The site on this target, a Mrr-type (type IV) restriction endonuclease domain from leotiomyceta, poses a problem of mixed chemistry. One of its helices presents glycine, alanine, valine and leucine, which offer a partner mostly nonpolar surface and backbone, while lysines and aspartates lie close by. A binder has to cover the first kind of surface while accommodating the charges of the second.

Target sequence: MPAPRATTVAPLRDQLEEIMTTEDMTNAVWNRILHDIFLPPRYLISPEYRFETRTQEGRRADLVVVDLDSVEDNQQVVVAYEGKERGGGGVALAAALKQATDCLKGRGVSGIAIAALGPEFKITNQGMQDAGSFKGDSNGRKWIGPNLDKIVDYLARTADRGGMPVQ

Starting minibinder, 83 residues: QVFDSDEDDDEVDIYLKIMIFLEEEGAEEGDVEEVEFINKKTKKPLKIKVKGKGPEGITLINPENDEEKSLEEAIQEYLKENQ

Backbone model:
């Protein structure tokens, strides 16, 4: 059954840059988008998801999408998301993206990482940059408002494929 | 260590590759590693010294004068010089 190609935050499109100033509101918007697209019974969305790496224990991702239909792992993480408040620089966005990427590393080669810095975002395939054809501003930075329809389409196609990234 | 950059890499992509490299090398707090990126389009290198991660994060050392600077500043200088 195809995933929805719509999000209930769409009416707020022109207001997202003002809404997404704090980490909590940034995460609220992404939480709604993920819930609109990755539906039960196949998918669950887990806030404050705990994971470990080879070098660190007790790390958390702000939101993850878990695929319950995975044959090899009934709790396969297929999307990992980390959000930050607006106003950080490129290092802050990269740090968020690495946190999400690390969450995916233990689950194989599939899945996507999402990082948000308020209304700015980046989506990659486990450290790869190519995650859809998102429109950048004059400096190459990508903003959620102008890209909302593309984000929804990309996530819905990801959900249709069981978390496999779309090239 | 030498990394090939993609022509579509932005500043965040470069930061991410450096962070992953330092983790894979097992860099400890205060360790200094030299990293070289080669832009596939221009064939020009980005050479930086990176001080390993600690409680305050990752810092960069200017290879010409050993002055510490933010990773953002170093990458922006490279991109400006090697368009």
């Amino acid at each position: 059954m195809p995933a929805p190609r719509a999000t209930t935050v769409a009416p707020l499109r022109d207001q997202l840059e003002e809404i997404m100033t704090t980490e909590d509101m940034t995460n609220a918007v992404w939480n709604r988008i993920l819930h609109d697209i990755f539906l039960p019974p196949r998918y669950l969305i887990s806030p404050e998801y705990r994971f470990e790496t080879r070098t660190q224990e007790g790390r958390r991702a702000d939101l993850v999408v878990v695929d319950l239909d995975s044959v090899e792992d009934n709790q396969q993480v297929v999307v990992a998301y980390e959000g930050k408040e607006r106003g950080g620089g490129g290092v802050a966005l990269a740090a968020a993206l690495k946190q999400a990427t690390d969450c995916l590393k233990g689950r194989g080669v599939s899945g996507i990482a999402i990082a948000a810095l308020g209304p700015e975002f980046k989506i990659t395939n486990q450290g790869m940059q190519d995650a859809g054809s998102f429109k950048g501003d004059s400096n190459g930075r990508k903003w959620i408002g102008p890209n909302l329809d593309k984000i929804v389409d990309y996530l819905a196609r990801t959900a249709d494929r069981g978390g496999m990234p779309v090239q | 260590q030498v990394f090939d950059s993609d022509e579509d890499d932005d500043e965040v992509d470069i930061y991410l590759k450096i962070m992953i490299f330092l983790e894979e090398e097992g860099a400890e707090e205060g360790d200094v590693e030299e990293v070289e990126f080669i832009n596939k389009k221009t064939k020009k290198p980005l050479k930086i010294k990176v001080k390993g991660k600690g409680p305050e994060g990752i810092t960069l050392i200017n290879p010409e004068n050993d002055e510490e600077k933010s990773l953002e500043e170093a990458i922006q200088e490279y991109l400006k010089e090697n368009q």

Every structure here is a prediction, and every statement about binding is inferred from those predictions, with nothing measured.

At the start, the binder's first helix lays V12, Y15, L16 and M19 against the target helix between G90 and K98. Binder D10 and D13 form salt bridges with target K122, and binder E23 forms one with target K98. This is the initial working design, and each new design is built from, and compared with, the working design of the moment. Edits always name binder residues.

The first design, N62D+Q76R, changes a strand residue and a second-helix residue, neither in steady contact with the target. It scores above the start and becomes the working design. The new side chains also stay clear of the target, and although binder L16 now reaches target M128, the contacts do not readily explain the gain.

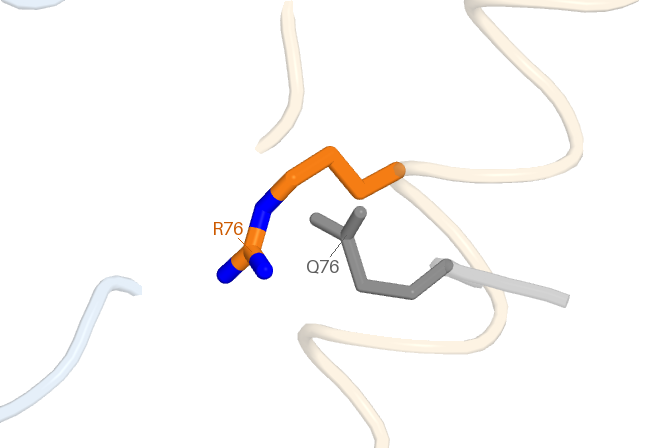
Q76R, with no target residue near enough to draw; close-ups show old side chains in gray, new ones in orange and target residues in blue. The close-ups each come from a single predicted structure, whose polar contacts are dashed; the text counts only contacts that most of the models share.

In L16F+I20V+G57S, the old L16 lies against target L97, K98 and M128, I20 meets K98 and M128, and G57 makes no lasting contact. The result is expected to be a stronger binder, and all three edits are kept. F16 covers target L97, K98 and T101, V20 retains K98, and S57 grazes V91. Binder E56 also gains a salt bridge with target K84 and contact with A95, while binder I58 settles on target V91. The broader interface may be what helps, but no single edit can be credited.

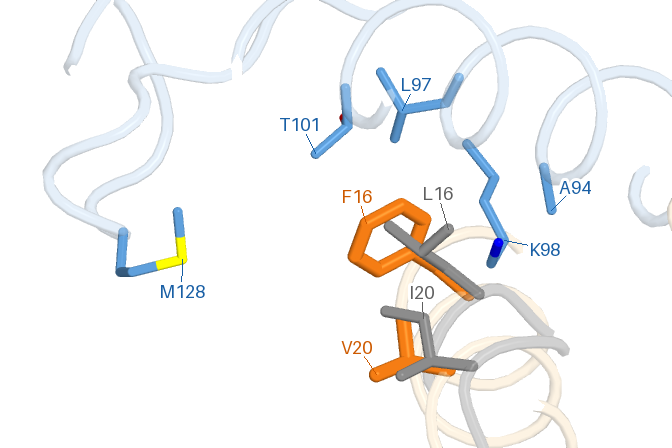
L16F and I20V with target A94, L97, K98, T101 and M128.

E11Y+E23L replaces two glutamates: E11 only brushes target G90, whereas E23 pairs with target K98 near the like charge of D102. By the model, this design is far less likely to bind, and it is set aside. No reliable pose emerges. Losing the salt bridge is a plausible cause, though the tyrosine may also contribute.

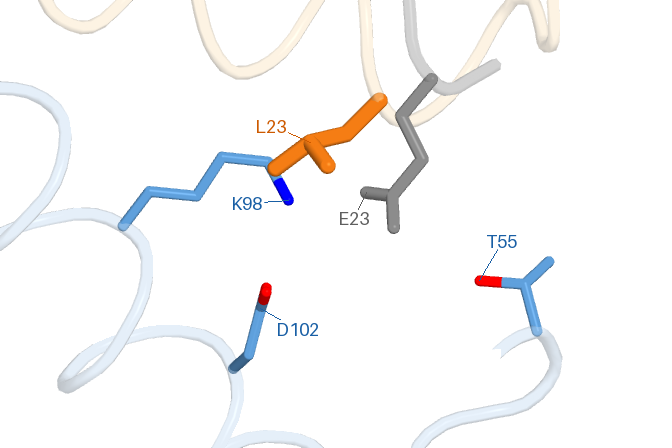
E23L, laid onto the earlier design's pose, with target T55, K98 and D102.

M19F+E23D+L71I alters the methionine resting on target V91, A94, A95 and K98, the glutamate paired with K98, and a leucine at the edge of V91. It scores above the working design and takes its place. F19 covers the same residues as the methionine, D23 keeps the salt bridge and adds a hydrogen bond to target T55, and I71 has no steady contact. A rigid ring may suit the flat, alanine-rich surface, although its share of the gain is unknown.

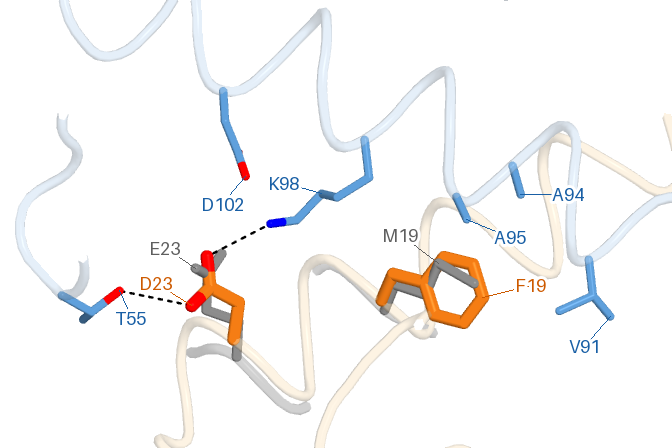
M19F and E23D with target T55, V91, A94, A95, K98 and D102.

D9V+I14M edits a loop residue and a first-helix residue that both lie off the interface. A weaker binder is expected, so neither edit stays. The replacements are off the interface too, and the one new contact, binder F16 with target M128, does not account for the decline.

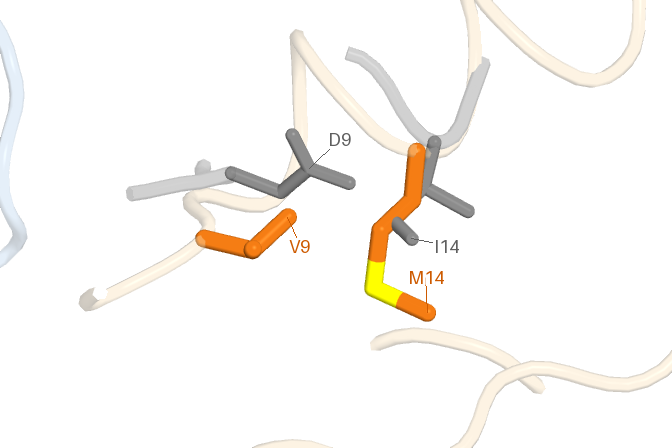
D9V and I14M, with no target residue near enough to draw.

D23E+G52K restores glutamate where aspartate has been meeting target T55 and K98, and changes a strand glycine with no target partner. The model rates this design more likely to bind, and both edits carry forward. E23 holds the salt bridge without the T55 bond, and K52 makes no steady contact. Elsewhere, binder E72 gains contact with target G89 and a hydrogen bond to the G90 backbone. That closer approach may matter, but the two edits cannot be separated.

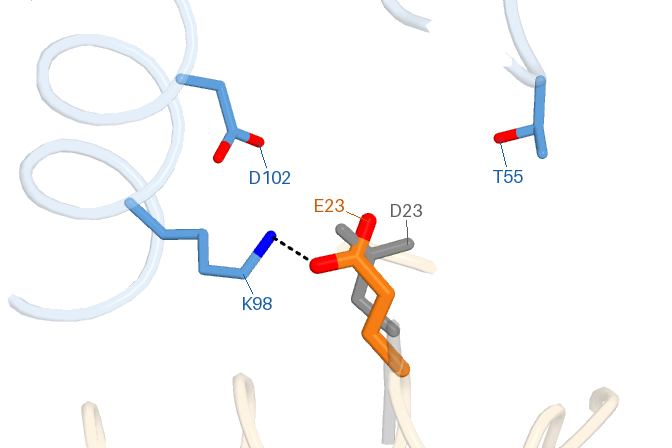
D23E with target T55, K98 and D102.

E72F replaces that second-helix glutamate, which touches target G89 and hydrogen-bonds to the backbone of G90 and V91. It scores far below the working design and is dropped. The model cannot place this binder with confidence. Backbone NH groups at the start of a helix lack partners within the helix, and a carboxylate can cap them; a phenyl ring cannot, which probably explains the loss.

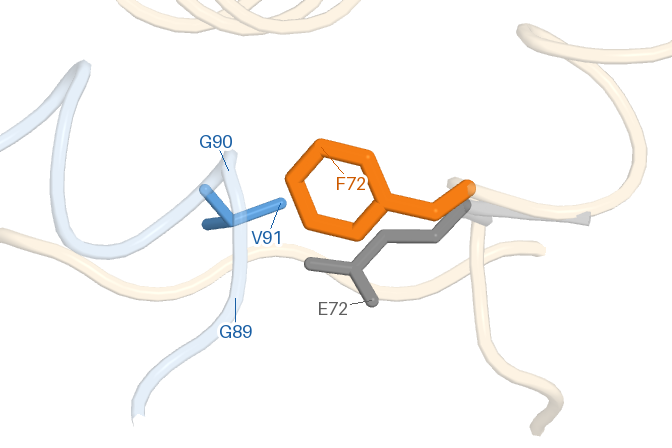
E72F, laid onto the earlier design's pose, with target G89, G90 and V91.

E23S puts a small, neutral side chain in place of the acid paired with target K98. This is expected to be a weaker binder, and the glutamate stays. Serine still hydrogen-bonds to K98, while binder E72 loses its G89 and G90 contacts. Since this edit stands alone, it suggests that the charge pair is worth keeping even with target D102 nearby.

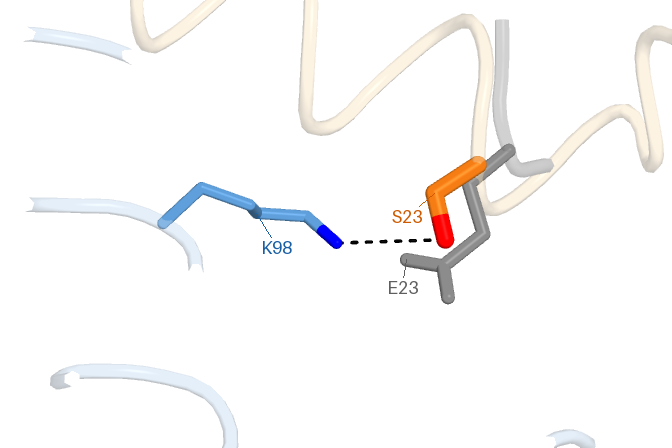
E23S with target K98.

Y15L exchanges a tyrosine that sits on target G90, V91 and A94. The design scores above the working design and succeeds it. L15 touches just G90 and V91. Binder E72 now lies against both, giving up G89 and the G90 hydrogen bond but keeping the one to V91, and binder R76 is no longer near the like charge of target R141. The smaller side chain may let the two binder helices seat more comfortably here.

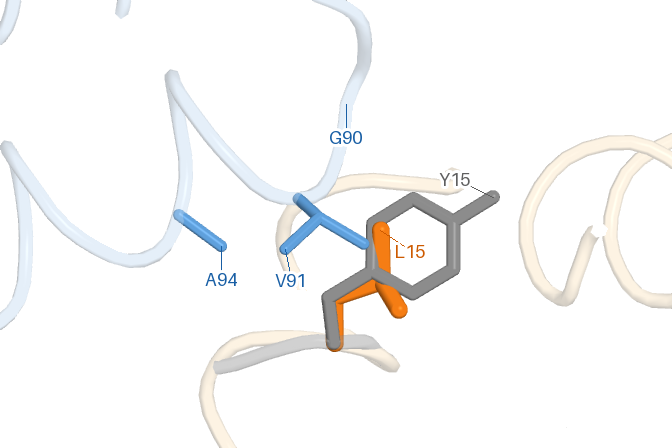
Y15L with target G90, V91 and A94.

E72R reverses the charge of the residue lying on target G90 and V91 and bonded to the V91 backbone. Binding becomes far less likely, by the model, and the edit is discarded. R72 touches G89 and approaches target R141, while the backbone bond and binder I58's contact with V91 disappear. A positive group probably suits neither the positive end of the helix dipole nor the neighboring arginine.

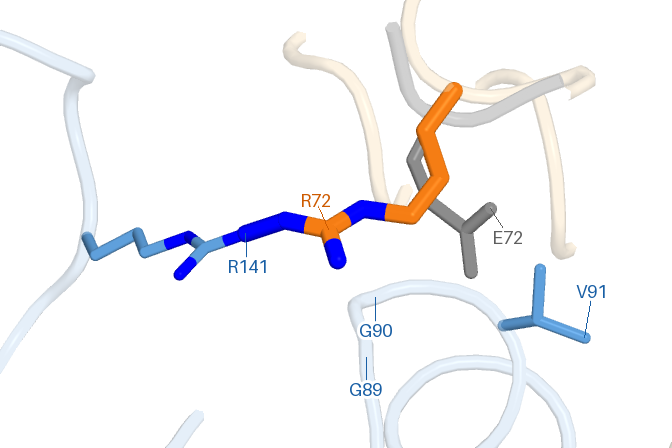
E72R with target G89, G90, V91 and R141.

E11Q removes the charge from a side chain that merely skims target G90. It scores about level with the working design, which stands. Glutamine skims G90 in the same way, so the charge here seems to matter little.

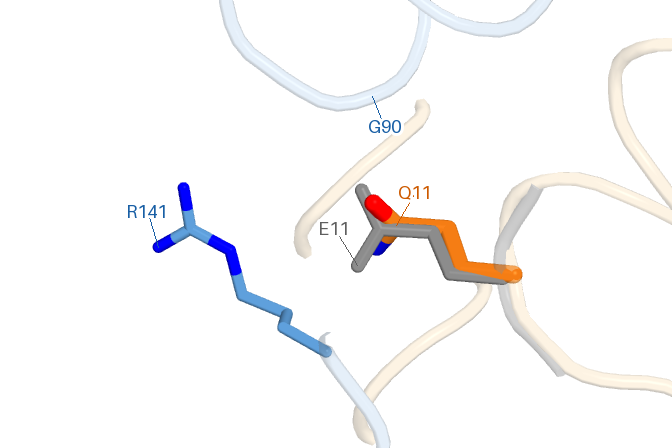
E11Q with target G90 and R141.

F16Q+Q83I changes the ring that spans target L97, K98, T101 and G127, along with the noncontacting final residue. The design is less likely to bind, by the model, and is not adopted. Q16 keeps L97 and K98 and hydrogen-bonds to T101, while I83 stays away from the target. A polar amide may be a poor cover for L97, though the terminal edit could share the responsibility.

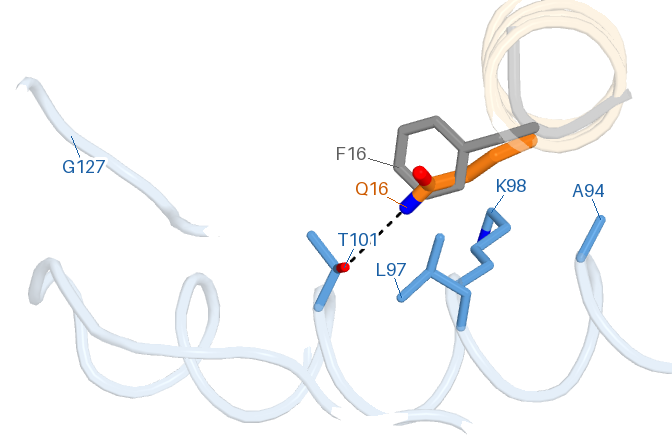
F16Q with target A94, L97, K98, T101 and G127.

S5V+F16Y+N65D adds a hydroxyl to that same ring and alters two residues outside the interface. Expected binding is essentially unchanged, and the working design remains. Y16 covers target L97, K98 and T101 much as phenylalanine does, without G127, so the hydroxyl appears to be tolerated.

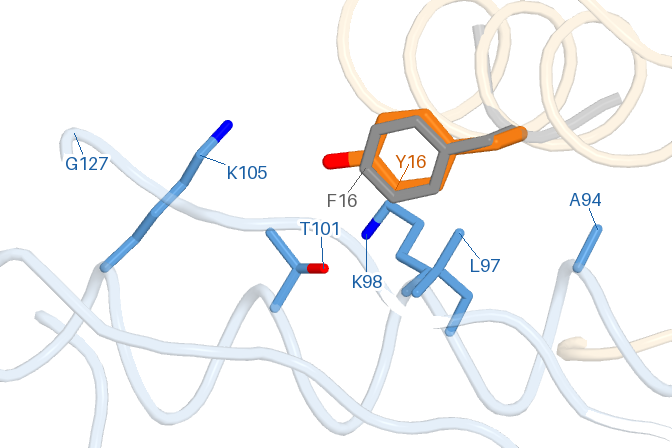
F16Y with target A94, L97, K98, T101, K105 and G127.

In D10W+E11L, the old D10 bridges target K122 and K142 close to D130, and E11 has its faint contact with G90. This design scores far below the working design and is abandoned. Neither new side chain holds a contact, the pose shifts, and binder E72 loses its bond to the target V91 backbone. The missing salt bridges are the likeliest cause, although a nonpolar residue at position 11 may also be unwelcome.

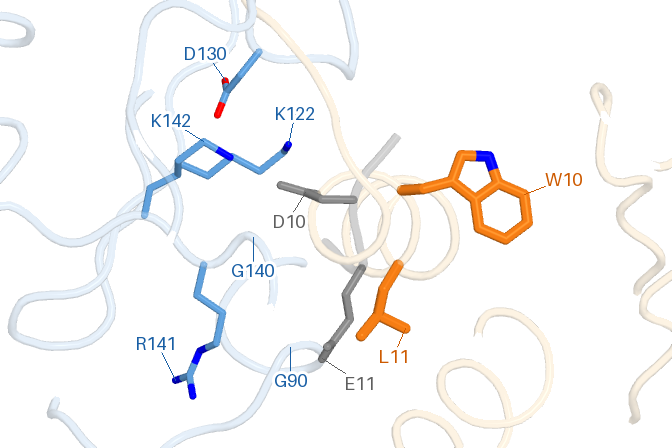
D10W and E11L with target G90, K122, D130, G140, R141 and K142.

F16V shrinks the side chain lying across target L97, K98, T101 and G127. By the model it is about as likely to bind, and F16 is retained. Valine touches only A94 and L97, but binder L15 picks up target A94 and binder F19 picks up target K98. These neighbors may compensate for the ring.

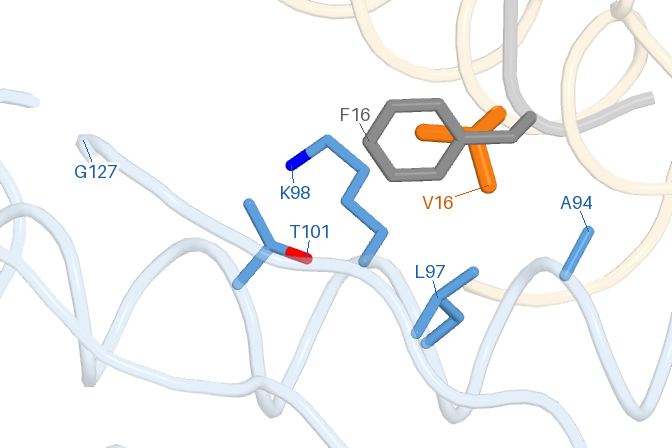
F16V with target A94, L97, K98, T101 and G127.

F16W enlarges the ring over the same four target residues. Again the design scores about the same, leaving the working design in place. Tryptophan covers L97, K98 and T101 and hydrogen-bonds to T101. The position seems roomy, with little reward for extra bulk.

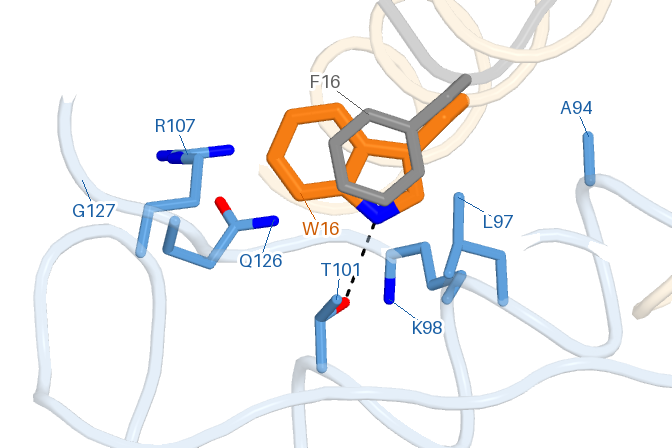
F16W with target A94, L97, K98, T101, R107, Q126 and G127.

V20L+E72D lengthens the side chain touching target K98 and shortens the acid that meets target G90 and V91. It is expected to be a weaker binder and is not kept. L20 still touches K98, whereas D72 bonds to the G90 backbone instead of V91 and no longer packs against either. Binder E56 also nears the like charge of target E82. Aspartate may be too short to both cap and pack, though the leucine's effect is not isolated.

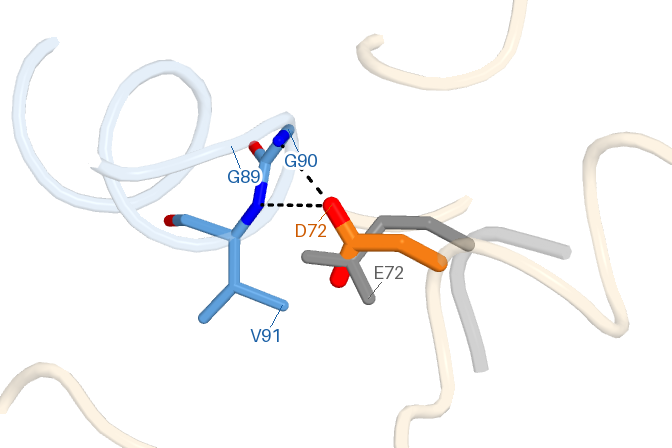
E72D with target G89, G90 and V91.

The best design overall is the one completed by Y15L. It carries Y15L+L16F+M19F+I20V+G52K+G57S+N62D+L71I+Q76R, scores far above the start, and has a confidently predicted interface.

Final sequence: QVFDSDEDDDEVDILFKIFVFLEEEGAEEGDVEEVEFINKKTKKPLKIKVKKKGPESITLIDPENDEEKSIEEAIREYLKENQ

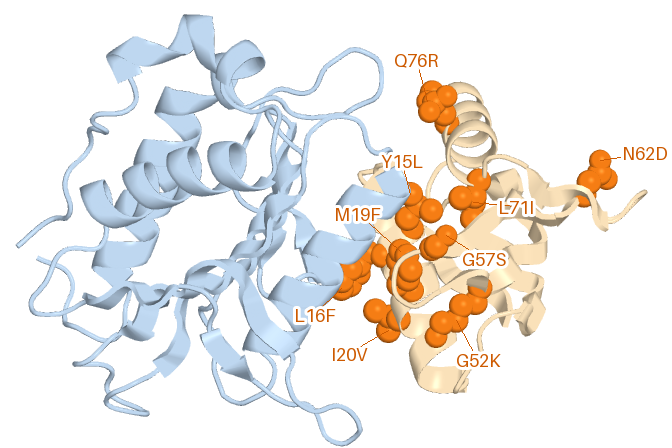
The final complex, with the target in pale blue, the binder in pale orange and side chains that differ from the start as orange spheres.

Against this target, the predictions favor a nonpolar helical face held in place by acids. Binder V12, L15, F16, F19 and V20, helped by I58, cover the target helix from G90 to T101. Leucine is preferred to tyrosine at position 15, while position 16 accepts valine or an aromatic ring, with glutamine more doubtful. Around this face, binder D10 and D13 pair with target K122, D10 also with K142, binder E23 with target K98, and binder E56 with target K84. Position 72 favors a glutamate that caps the target helix at the V91 backbone. The predictions argue most clearly against an aromatic or positive residue at 72 and against losing the acid at 23. From combined edits, they also warn against nonpolar replacements at 10 and 11.